The target is an L,D-TPase catalytic domain-containing protein from Thermomonosporaceae.

Target sequence: MRLQLALVALTAASAALVATPAQAAAHPVLKPGAKGKHVTYLQKALKARHYDPGAINGRYGQDLRFAVLAFQKVNGLKPTGTVGGGTWSALAHPRNPARIISGGAANRVEVSKKHQLVVVYRNDKVQLITLTSTGSGKRYCYKGSCSIARTPSGDFKVYRKINGVRHAPLGTLYKPLYFYKGYALHGSPSVPLYPASHGCARLPMRHTADLVFKIVPIGTRVYVR

Starting minibinder (84 residues): MNDYMRGMQFGEEARRYLDLLQKMVEGTAEHFSSDQARRMRRYLAEMNELNRRWPSASPEERREIRRRFGETLKRLVAGLDGDE

Predicted structure:
């Protein structure tokens, strides 16, 4: 009788302890430069959640870092690029990205100036979530003419795409998708976590910019808020 | 830019990235002065050299390579944005 009670107590206590700490301890902290199976798992997990980690190659490189930053922002975490317990926990219970509109086209691009995120929707379902850097809001001057570096808010369409490098007066654009006048979504070597452009929406390059260019046809609605 | 915070790894990844940046420089060379174009090509050459040195570099040398690569990349990107 006493032996049975001791076994039941041990079983109950052991089960309670294993459920929480083991999951948290099962994944290491991952930083840029990390390699191996845990990085491969992270890459697959982010891709399944519609982020773009680049190649699934077990190497924590630039593309994976952009995907981690975007994931951390969507999940209310500090966007550090370090995958710790908080990021692993969020991967188990990911949030949906905030929609910036209601009743928009089922196939669309949403550009959030507040969050510095781009979300591509297909059939009203998330297809891709990535970083952007939009217009800085700062004054700039070019050849004696001055303007404000704003990305215009509004409802637009992709009306032109260039499969290559485009020189514009105020910058070099990788695979631009034009949506309003000279404003485009495009790949850039500079995509900080804050608005830094002359007005375009910069995208991580190379892999993410290639992907956006591939999956977003001419005529796609672009909502900027 | 935050080059150290971008997670770019030296070796094959950096080589492919620099190849893309070279295409961006050459694709826009006609819109830069000869001096601007020459500076941007020099930045690419320096970054390629730093990347070639990386595998055999000591940990101390790697810190310096990373610092110089990041600073040089910042200057190149400023040039591509019309700021150089």
């Amino acid at each position: 009788m006493r032996l049975q009670l001791a076994l039941v107590a041990l079983t109950a206590a052991s089960a309670a302890l294993v459920a929480t700490p083991a999951q948290a301890a099962a994944h290491p902290v991952l930083k840029p430069g990390a390699k191996g199976k845990h990085v491969t798992y992270l890459q697959k997990a982010l891709k399944a959640r519609h982020y773009d980690p680049g190649a699934i190659n077990g190497r924590y490189g630039q593309d994976l870092r952009f995907a981690v930053l975007a994931f951390q922002k969507v999940n209310g975490l500090k966007p550090t690029g370090t995958v710790g317990g908080g990021t692993w926990s969020a991967l188990a219970h990911p949030r949906n990205p905030a929609r910036i509109i209601s009743g928009g086209a089922a196939n669309r691009v949403e550009v959030s100036k507040k969050h510095q995120l781009v979300v591509v929707y297909r059939n009203d379902k998330v297809q891709l979530i990535t970083l952007t850097s939009t217009g800085s809001g700062k004054r700039y001057c070019y050849k004696g003419s001055c303007s404000i570096a704003r990305t215009p808010s509004g409802d637009f369409k992709v009306y032109r795409k260039i499969n290559g490098v485009r020189h514009a007066p105020l910058g070099t654009l990788y695979k631009p998708l034009y949506f309003y006048k000279g404003y485009a979504l495009h790949g850039s070597p500079s995509v900080p976590l804050y608005p830094a452009s002359h007005g375009c929406a910069r995208l991580p390059m190379r892999h993410t910019a290639d992907l956006v260019f591939k999956i977003v046809p001419i005529g796609t609605r672009v909502y900027v808020r | 830019m935050n080059d150290y915070m971008r997670g770019m790894q030296f070796g094959e990844e950096a080589r492919r990235y620099l190849d893309l940046l070279q295409k961006m420089v050459e694709g826009t060379a006609e819109h830069f002065s000869s001096d601007q174009a020459r500076r941007m090509r020099r930045y690419l050459a320096e970054m390629n050299e730093l990347n070639r040195r990386w595998p055999s570099a000591s940990p101390e040398e790697r810190r310096e390579i990373r610092r110089r690569f990041g600073e040089t990349l910042k200057r190149l990107v400023a040039g591509l944005d019309g700021d150089e």

All structures and effects described here are computed rather than measured, and real binding may differ.

The first variant adds D81I to the starting design, which serves as the template until a variant outranks it. Binder Asp81, in helix 3, forms a salt bridge with target Arg202. Next to the template, the D81I variant is predicted to bind the target worse. The binder adopts a different pose, with Ile81 against target Asn163, Gly164, Tyr174 and Lys175. Isoleucine cannot pair with arginine, so the lost charge probably helps to set the original orientation. Asp81 is retained.

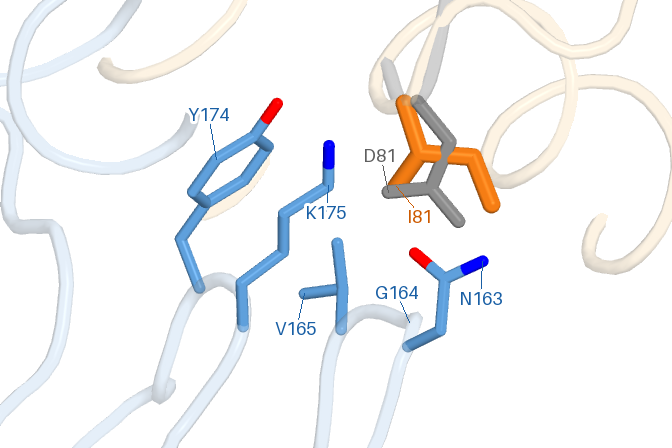
D81I near target Asn163, Gly164, Tyr174 and Lys175, with the old binder laid onto the new pose, the old side chain in gray, the new one in orange and target residues in blue. In every panel, a dashed line is a polar contact in that particular model; the text follows the consensus of the predictions, so the two can differ.

R6E reverses the charge of binder Arg6, a loop residue that only grazes target Gln62, Arg65 and the stretch from Pro189 to Pro192. The mutation seems to leave predicted affinity intact. Glu6 rests against target Arg65 and forms a salt bridge with it, while binder Tyr4 gains contact with target Phe66 and Pro189 and a hydrogen bond to the Met205 backbone. Binder Glu13, however, loses its packing against target Gly61. The gains and the loss may offset each other, and the template is unchanged.

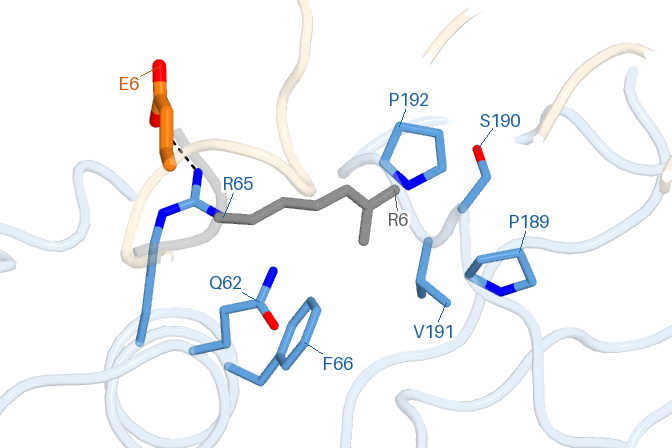
R6E with target Gln62, Arg65, Phe66 and Pro189 to Pro192.

Y17T replaces binder Tyr17, in helix 1, which hydrogen-bonds to the backbone of target Pro189 and lies against target Met205. It yields a binder expected to grip the target far less firmly than the template does. No reliable bound arrangement emerges. Threonine keeps a hydroxyl but is probably too short to reach the same backbone or to cover the methionine as the ring does.

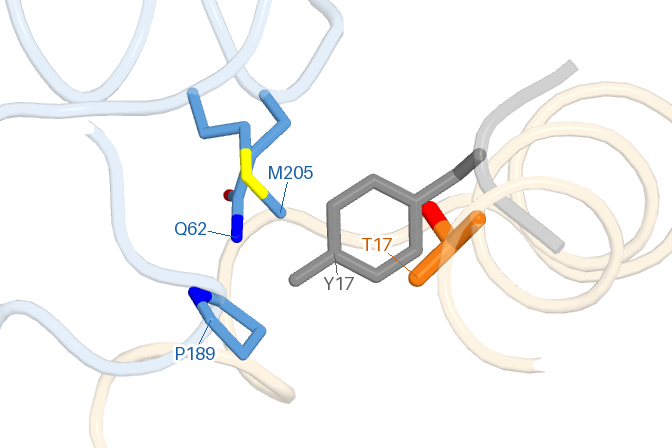
Y17T with target Gln62, Pro189 and Met205.

G7Y places an aromatic side chain on binder Gly7, a loop residue whose backbone hydrogen-bonds to that of target Gln62. The modeled complex suggests that G7Y loosens binding relative to the template. Tyr7 contacts target Pro32 and Arg65, and binder Met24 gains target Pro189, but the backbone bond is gone and binder Met8 no longer rests on Gln62. Glycine likely allows a close approach of the main chains that is worth more than the added packing.

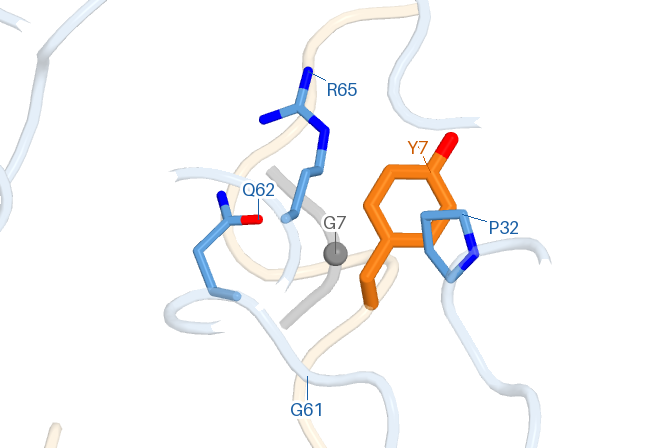
G7Y with target Pro32, Gly61, Gln62 and Arg65.

M24H alters binder Met24, which projects from helix 1 onto target Val165, Thr172 and Met205. Introducing it brings a steep decline in predicted binding. The variant cannot be placed on the target with confidence. A plausible reason is that flexible, nonpolar methionine adapts to this largely hydrophobic patch, whereas a rigid, polar imidazole does not.

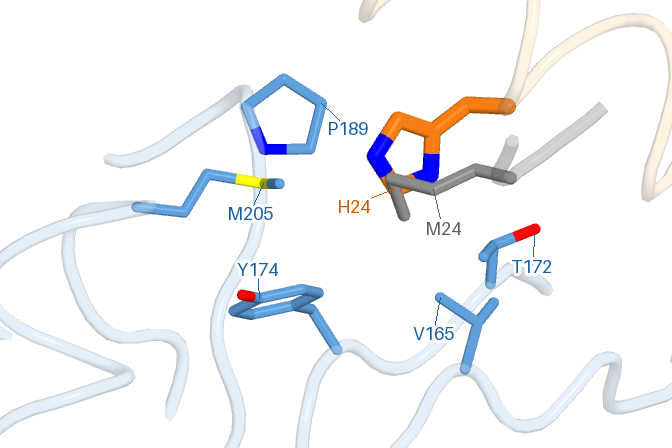
M24H with target Val165, Thr172, Tyr174 and Met205.

L80H changes binder Leu80, in helix 3, which lies against target Thr172 and uses its own backbone to hydrogen-bond with that residue, including its main chain. When L80H is introduced into the template, computed binding is greatly weakened. The position of the binder becomes uncertain. Histidine could in principle make the same backbone bonds, which suggests that the leucine side chain is needed to seat this segment where they can form.

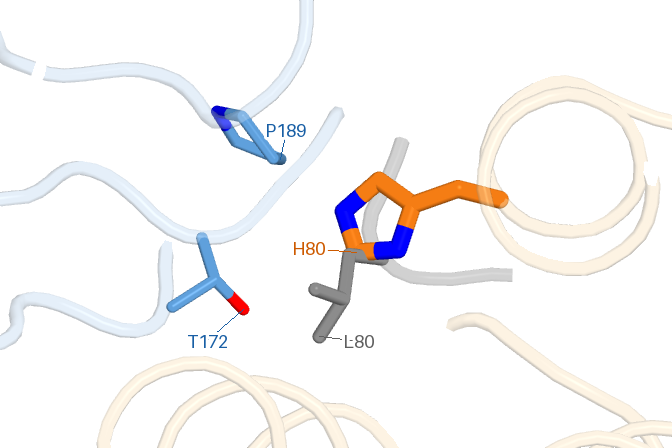
L80H with target Thr172 and Pro189.

T28Y enlarges binder Thr28, a helix 1 residue in contact with target His167 and Thr172. Next to the template, the T28Y variant is predicted to bind far worse. No dependable pose is available to show new contacts. The helix may run too close to the target strands here to accommodate a long, rigid phenol group.

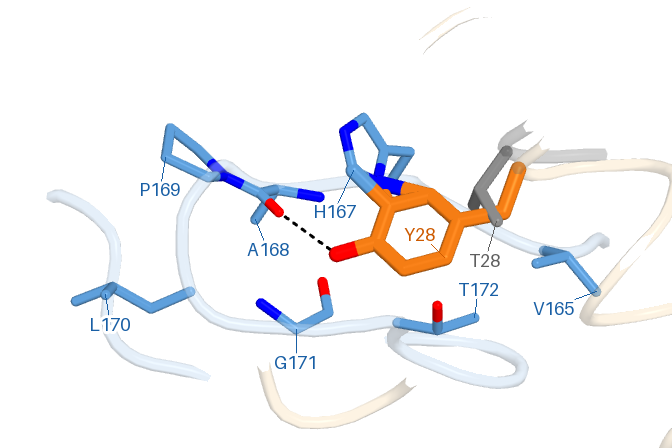
T28Y with target Val165 and the segment from His167 to Thr172.

L20M exchanges one hydrophobic side chain for another at binder Leu20, in helix 1, which sits against target Tyr174, Met205 and Arg206. The mutation seems to diminish predicted affinity. Met20 still meets Met205 and Arg206 but no longer engages Tyr174. The branched shape of leucine probably fills this site better than a linear chain of similar size.

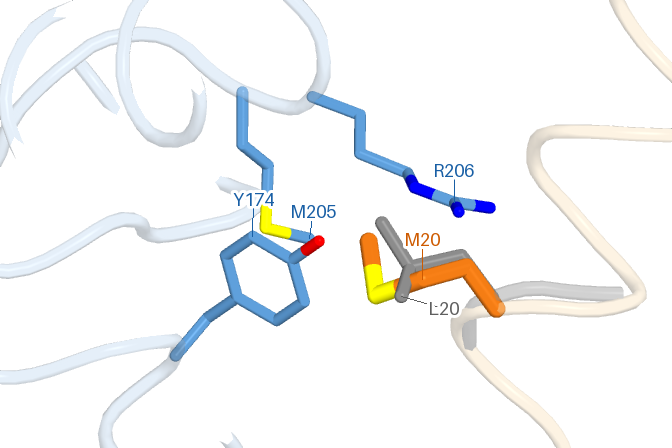
L20M with target Tyr174, Met205 and Arg206.

E13Y replaces binder Glu13, in helix 1, which leans on target Gly61 and hydrogen-bonds to the backbone of target Gln62. The resulting binder is expected to hold the target much less firmly than the template does. It has no well-defined bound position. A carboxylate is well suited to accept a hydrogen bond from a backbone amide, and tyrosine likely forfeits that interaction while adding bulk close to the target main chain.

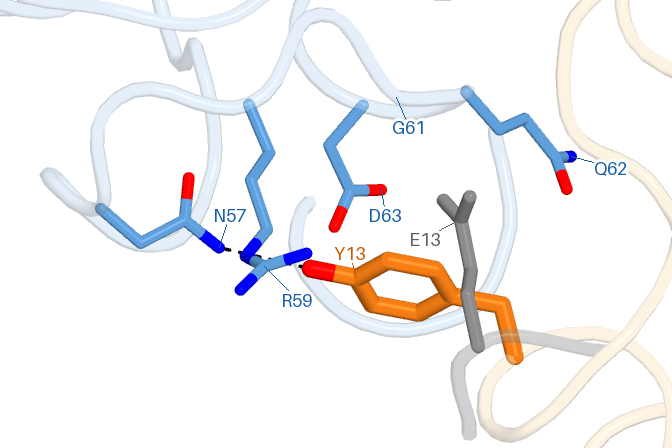
E13Y with target Asn57, Arg59, Gly61, Gln62 and Asp63.

L20Q puts an amide at binder position 20, where leucine contacts target Tyr174, Met205 and Arg206. Modeling suggests that L20Q, versus the template, loosens binding severely. The prediction does not settle on a trustworthy complex. Burying a polar group against aromatic and aliphatic surfaces presumably costs it hydrogen bonds to water that the site does not replace.

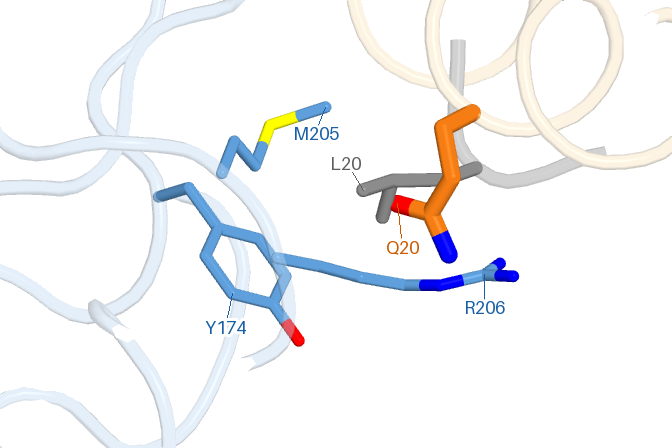
L20Q with target Tyr174, Met205 and Arg206.

E13A trims binder Glu13, the partner of target Gly61 and the Gln62 backbone, to a methyl side chain. Introducing it gives a decline in computed binding. Ala13 makes neither contact and only brushes target Arg206, and binder Met8 loses its packing against Gln62. Since alanine adds no bulk, the glutamate interactions appear valuable in themselves, and crowding may account for the heavier penalty with tyrosine.

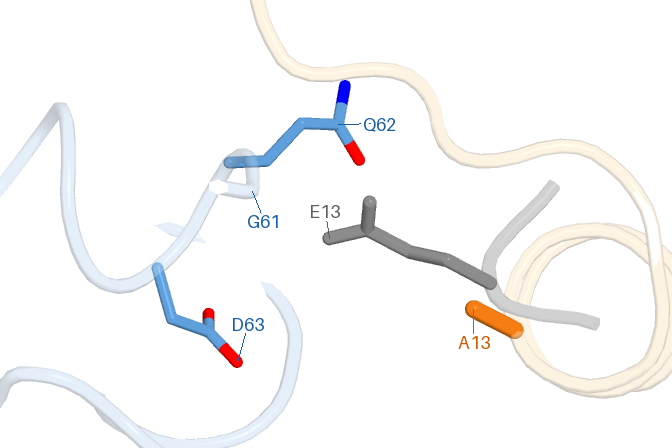
E13A with target Gly61, Gln62 and Asp63.

M8L modifies binder Met8, a loop residue that rests against target Gln62. When M8L is introduced into the template, still the starting design, predicted binding is improved. Leu8 makes only marginal contact with Gln62, so the contacts do not explain the gain. A less flexible side chain might help to order the loop. The M8L variant becomes the template.

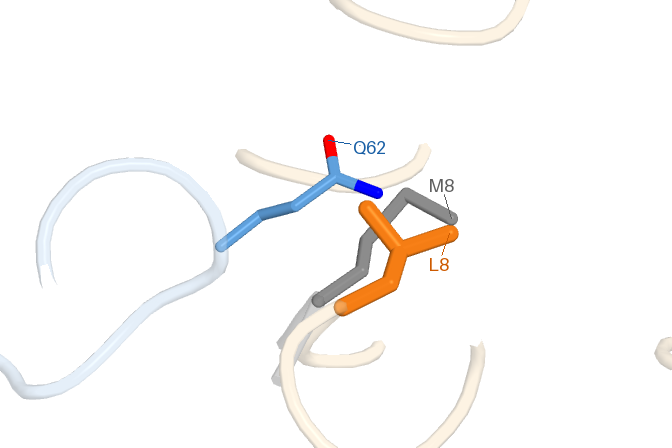
M8L with target Gln62.

R16H substitutes binder Arg16, a helix 1 residue with no persistent target contact. Next to the template, the R16H variant is predicted to bind about equally well. His16 likewise forms no lasting interaction, consistent with a position that contributes little to the interface. The mutation is not carried forward.

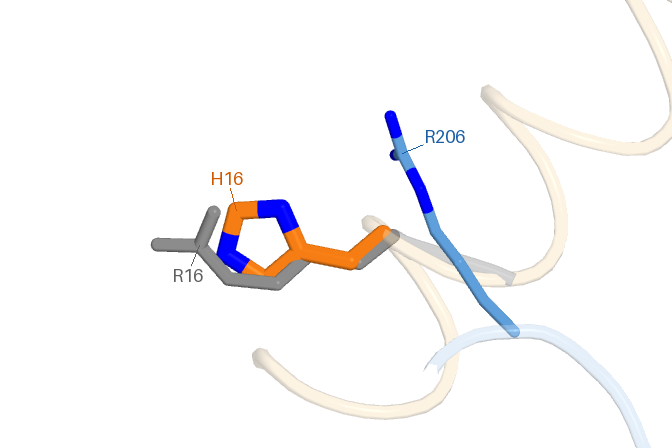
R16H with target Arg206.

T28H introduces an imidazole at binder Thr28, which in the current template contacts target His167. The mutation seems to reduce computed affinity. His28 touches target Val165, Arg166, His167 and Thr172 and hydrogen-bonds to the His167 backbone, so the contacts alone do not account for the decline. Taken with T28Y, the result suggests that fitting a ring here carries a cost in strain or desolvation that outweighs the new interactions.

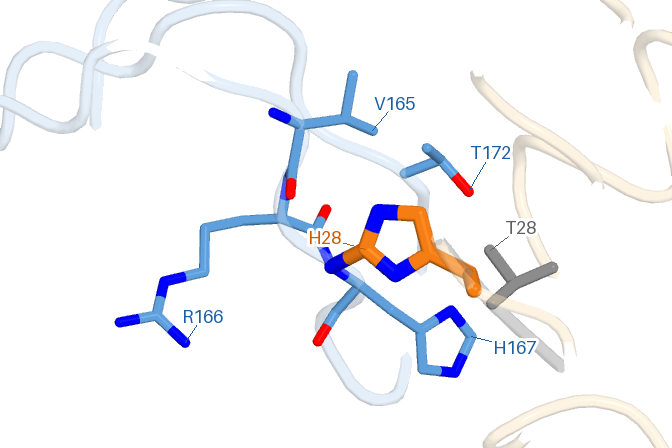
T28H with target Val165, Arg166, His167 and Thr172.

L20W installs an indole in place of binder Leu20, at its site on target Tyr174, Met205 and Arg206. It yields a binder that, compared to the template, is predicted to grip the target far less firmly. Trp20 contacts the same residues, so the penalty does not come from a lost partner. The large ring more likely fits poorly and disturbs the seating of helix 1. With methionine and glutamine also disfavored, the site appears to select for size and shape as well as hydrophobicity.

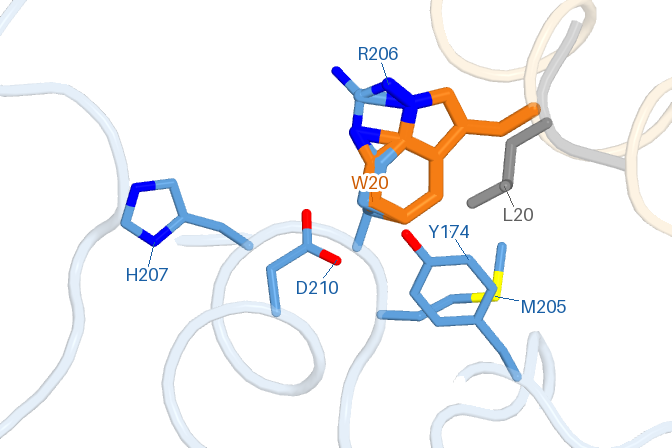
L20W with target Tyr174, Met205, Arg206, His207 and Asp210.

G79I adds a branched side chain at binder Gly79, in helix 3, which has no stable contact with the target. The modeled complex suggests that G79I tightens binding relative to the template. Ile79 does not engage the target steadily either, but contacts shift elsewhere. Binder Leu8 now packs against target Gln62 and binder Thr28 against target Val165, while binder Met24 and Val77 lose target Thr172 and Ser190, respectively. The benefit is probably indirect, as replacing glycine may stiffen the helix next to binder Leu80 and Asp81 or improve packing within the binder. G79I is kept.

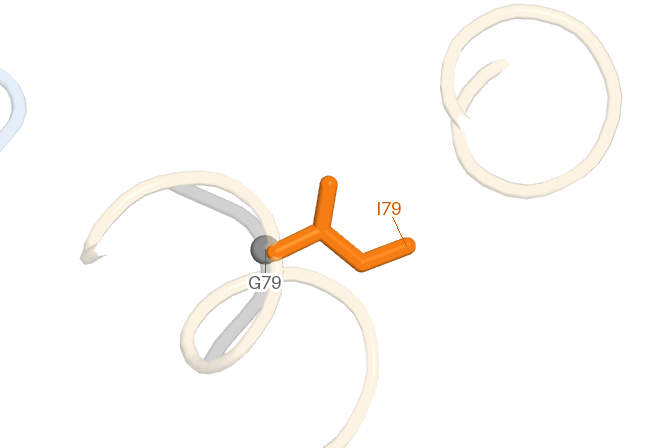
G79I, with no target residue near enough to be drawn.

The highest-ranked design in the series carries M8L and G79I, and it is predicted to bind far better than the starting design, with a confidently modeled interface.

Final sequence: MNDYMRGLQFGEEARRYLDLLQKMVEGTAEHFSSDQARRMRRYLAEMNELNRRWPSASPEERREIRRRFGETLKRLVAILDGDE

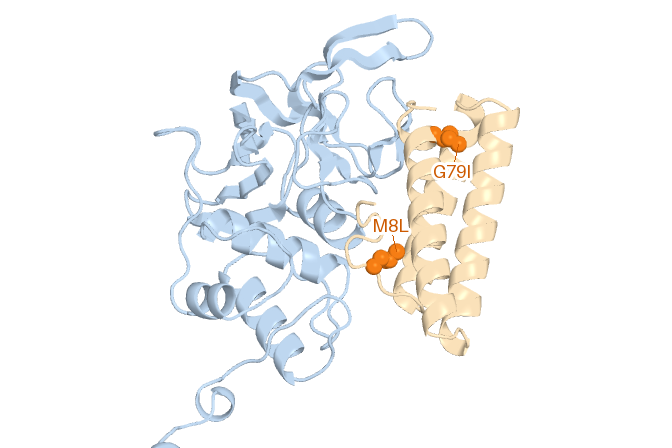
The whole final complex, with the target in pale blue, the binder in pale orange and the side chains that differ from the start as orange spheres.

The predictions favor a binder whose helix 1 presents a closely fitted, mostly nonpolar face to this target. Position 20 prefers leucine against target Tyr174, Met205 and Arg206, and position 24 prefers methionine to histidine against target Val165 and Met205. At position 28, small threonine suits the surface around target His167 better than either ring tested. The same helix anchors to the target backbone through Glu13, which bonds to Gln62, and Tyr17, which reaches Pro189. Outside this helix, the favored binder residues are Gly7 for main-chain pairing with target Gln62, aliphatic Leu80 on target Thr172, and acidic Asp81 opposite target Arg202.

The changes predicted to be harmful are polar side chains at binder positions 20, 24 and 80, aromatic rings at 7, 13, 20 and 28, shortening of Glu13 or Tyr17, and a hydrophobic replacement for Asp81. Positions 6 and 16 tolerate the substitutions tested, and an added salt bridge or hydrogen bond does not by itself ensure better computed binding. The predictions instead favor leaving the central contacts intact, with branched hydrophobic residues beside the backbone anchors: leucine at binder position 8 and isoleucine at position 79.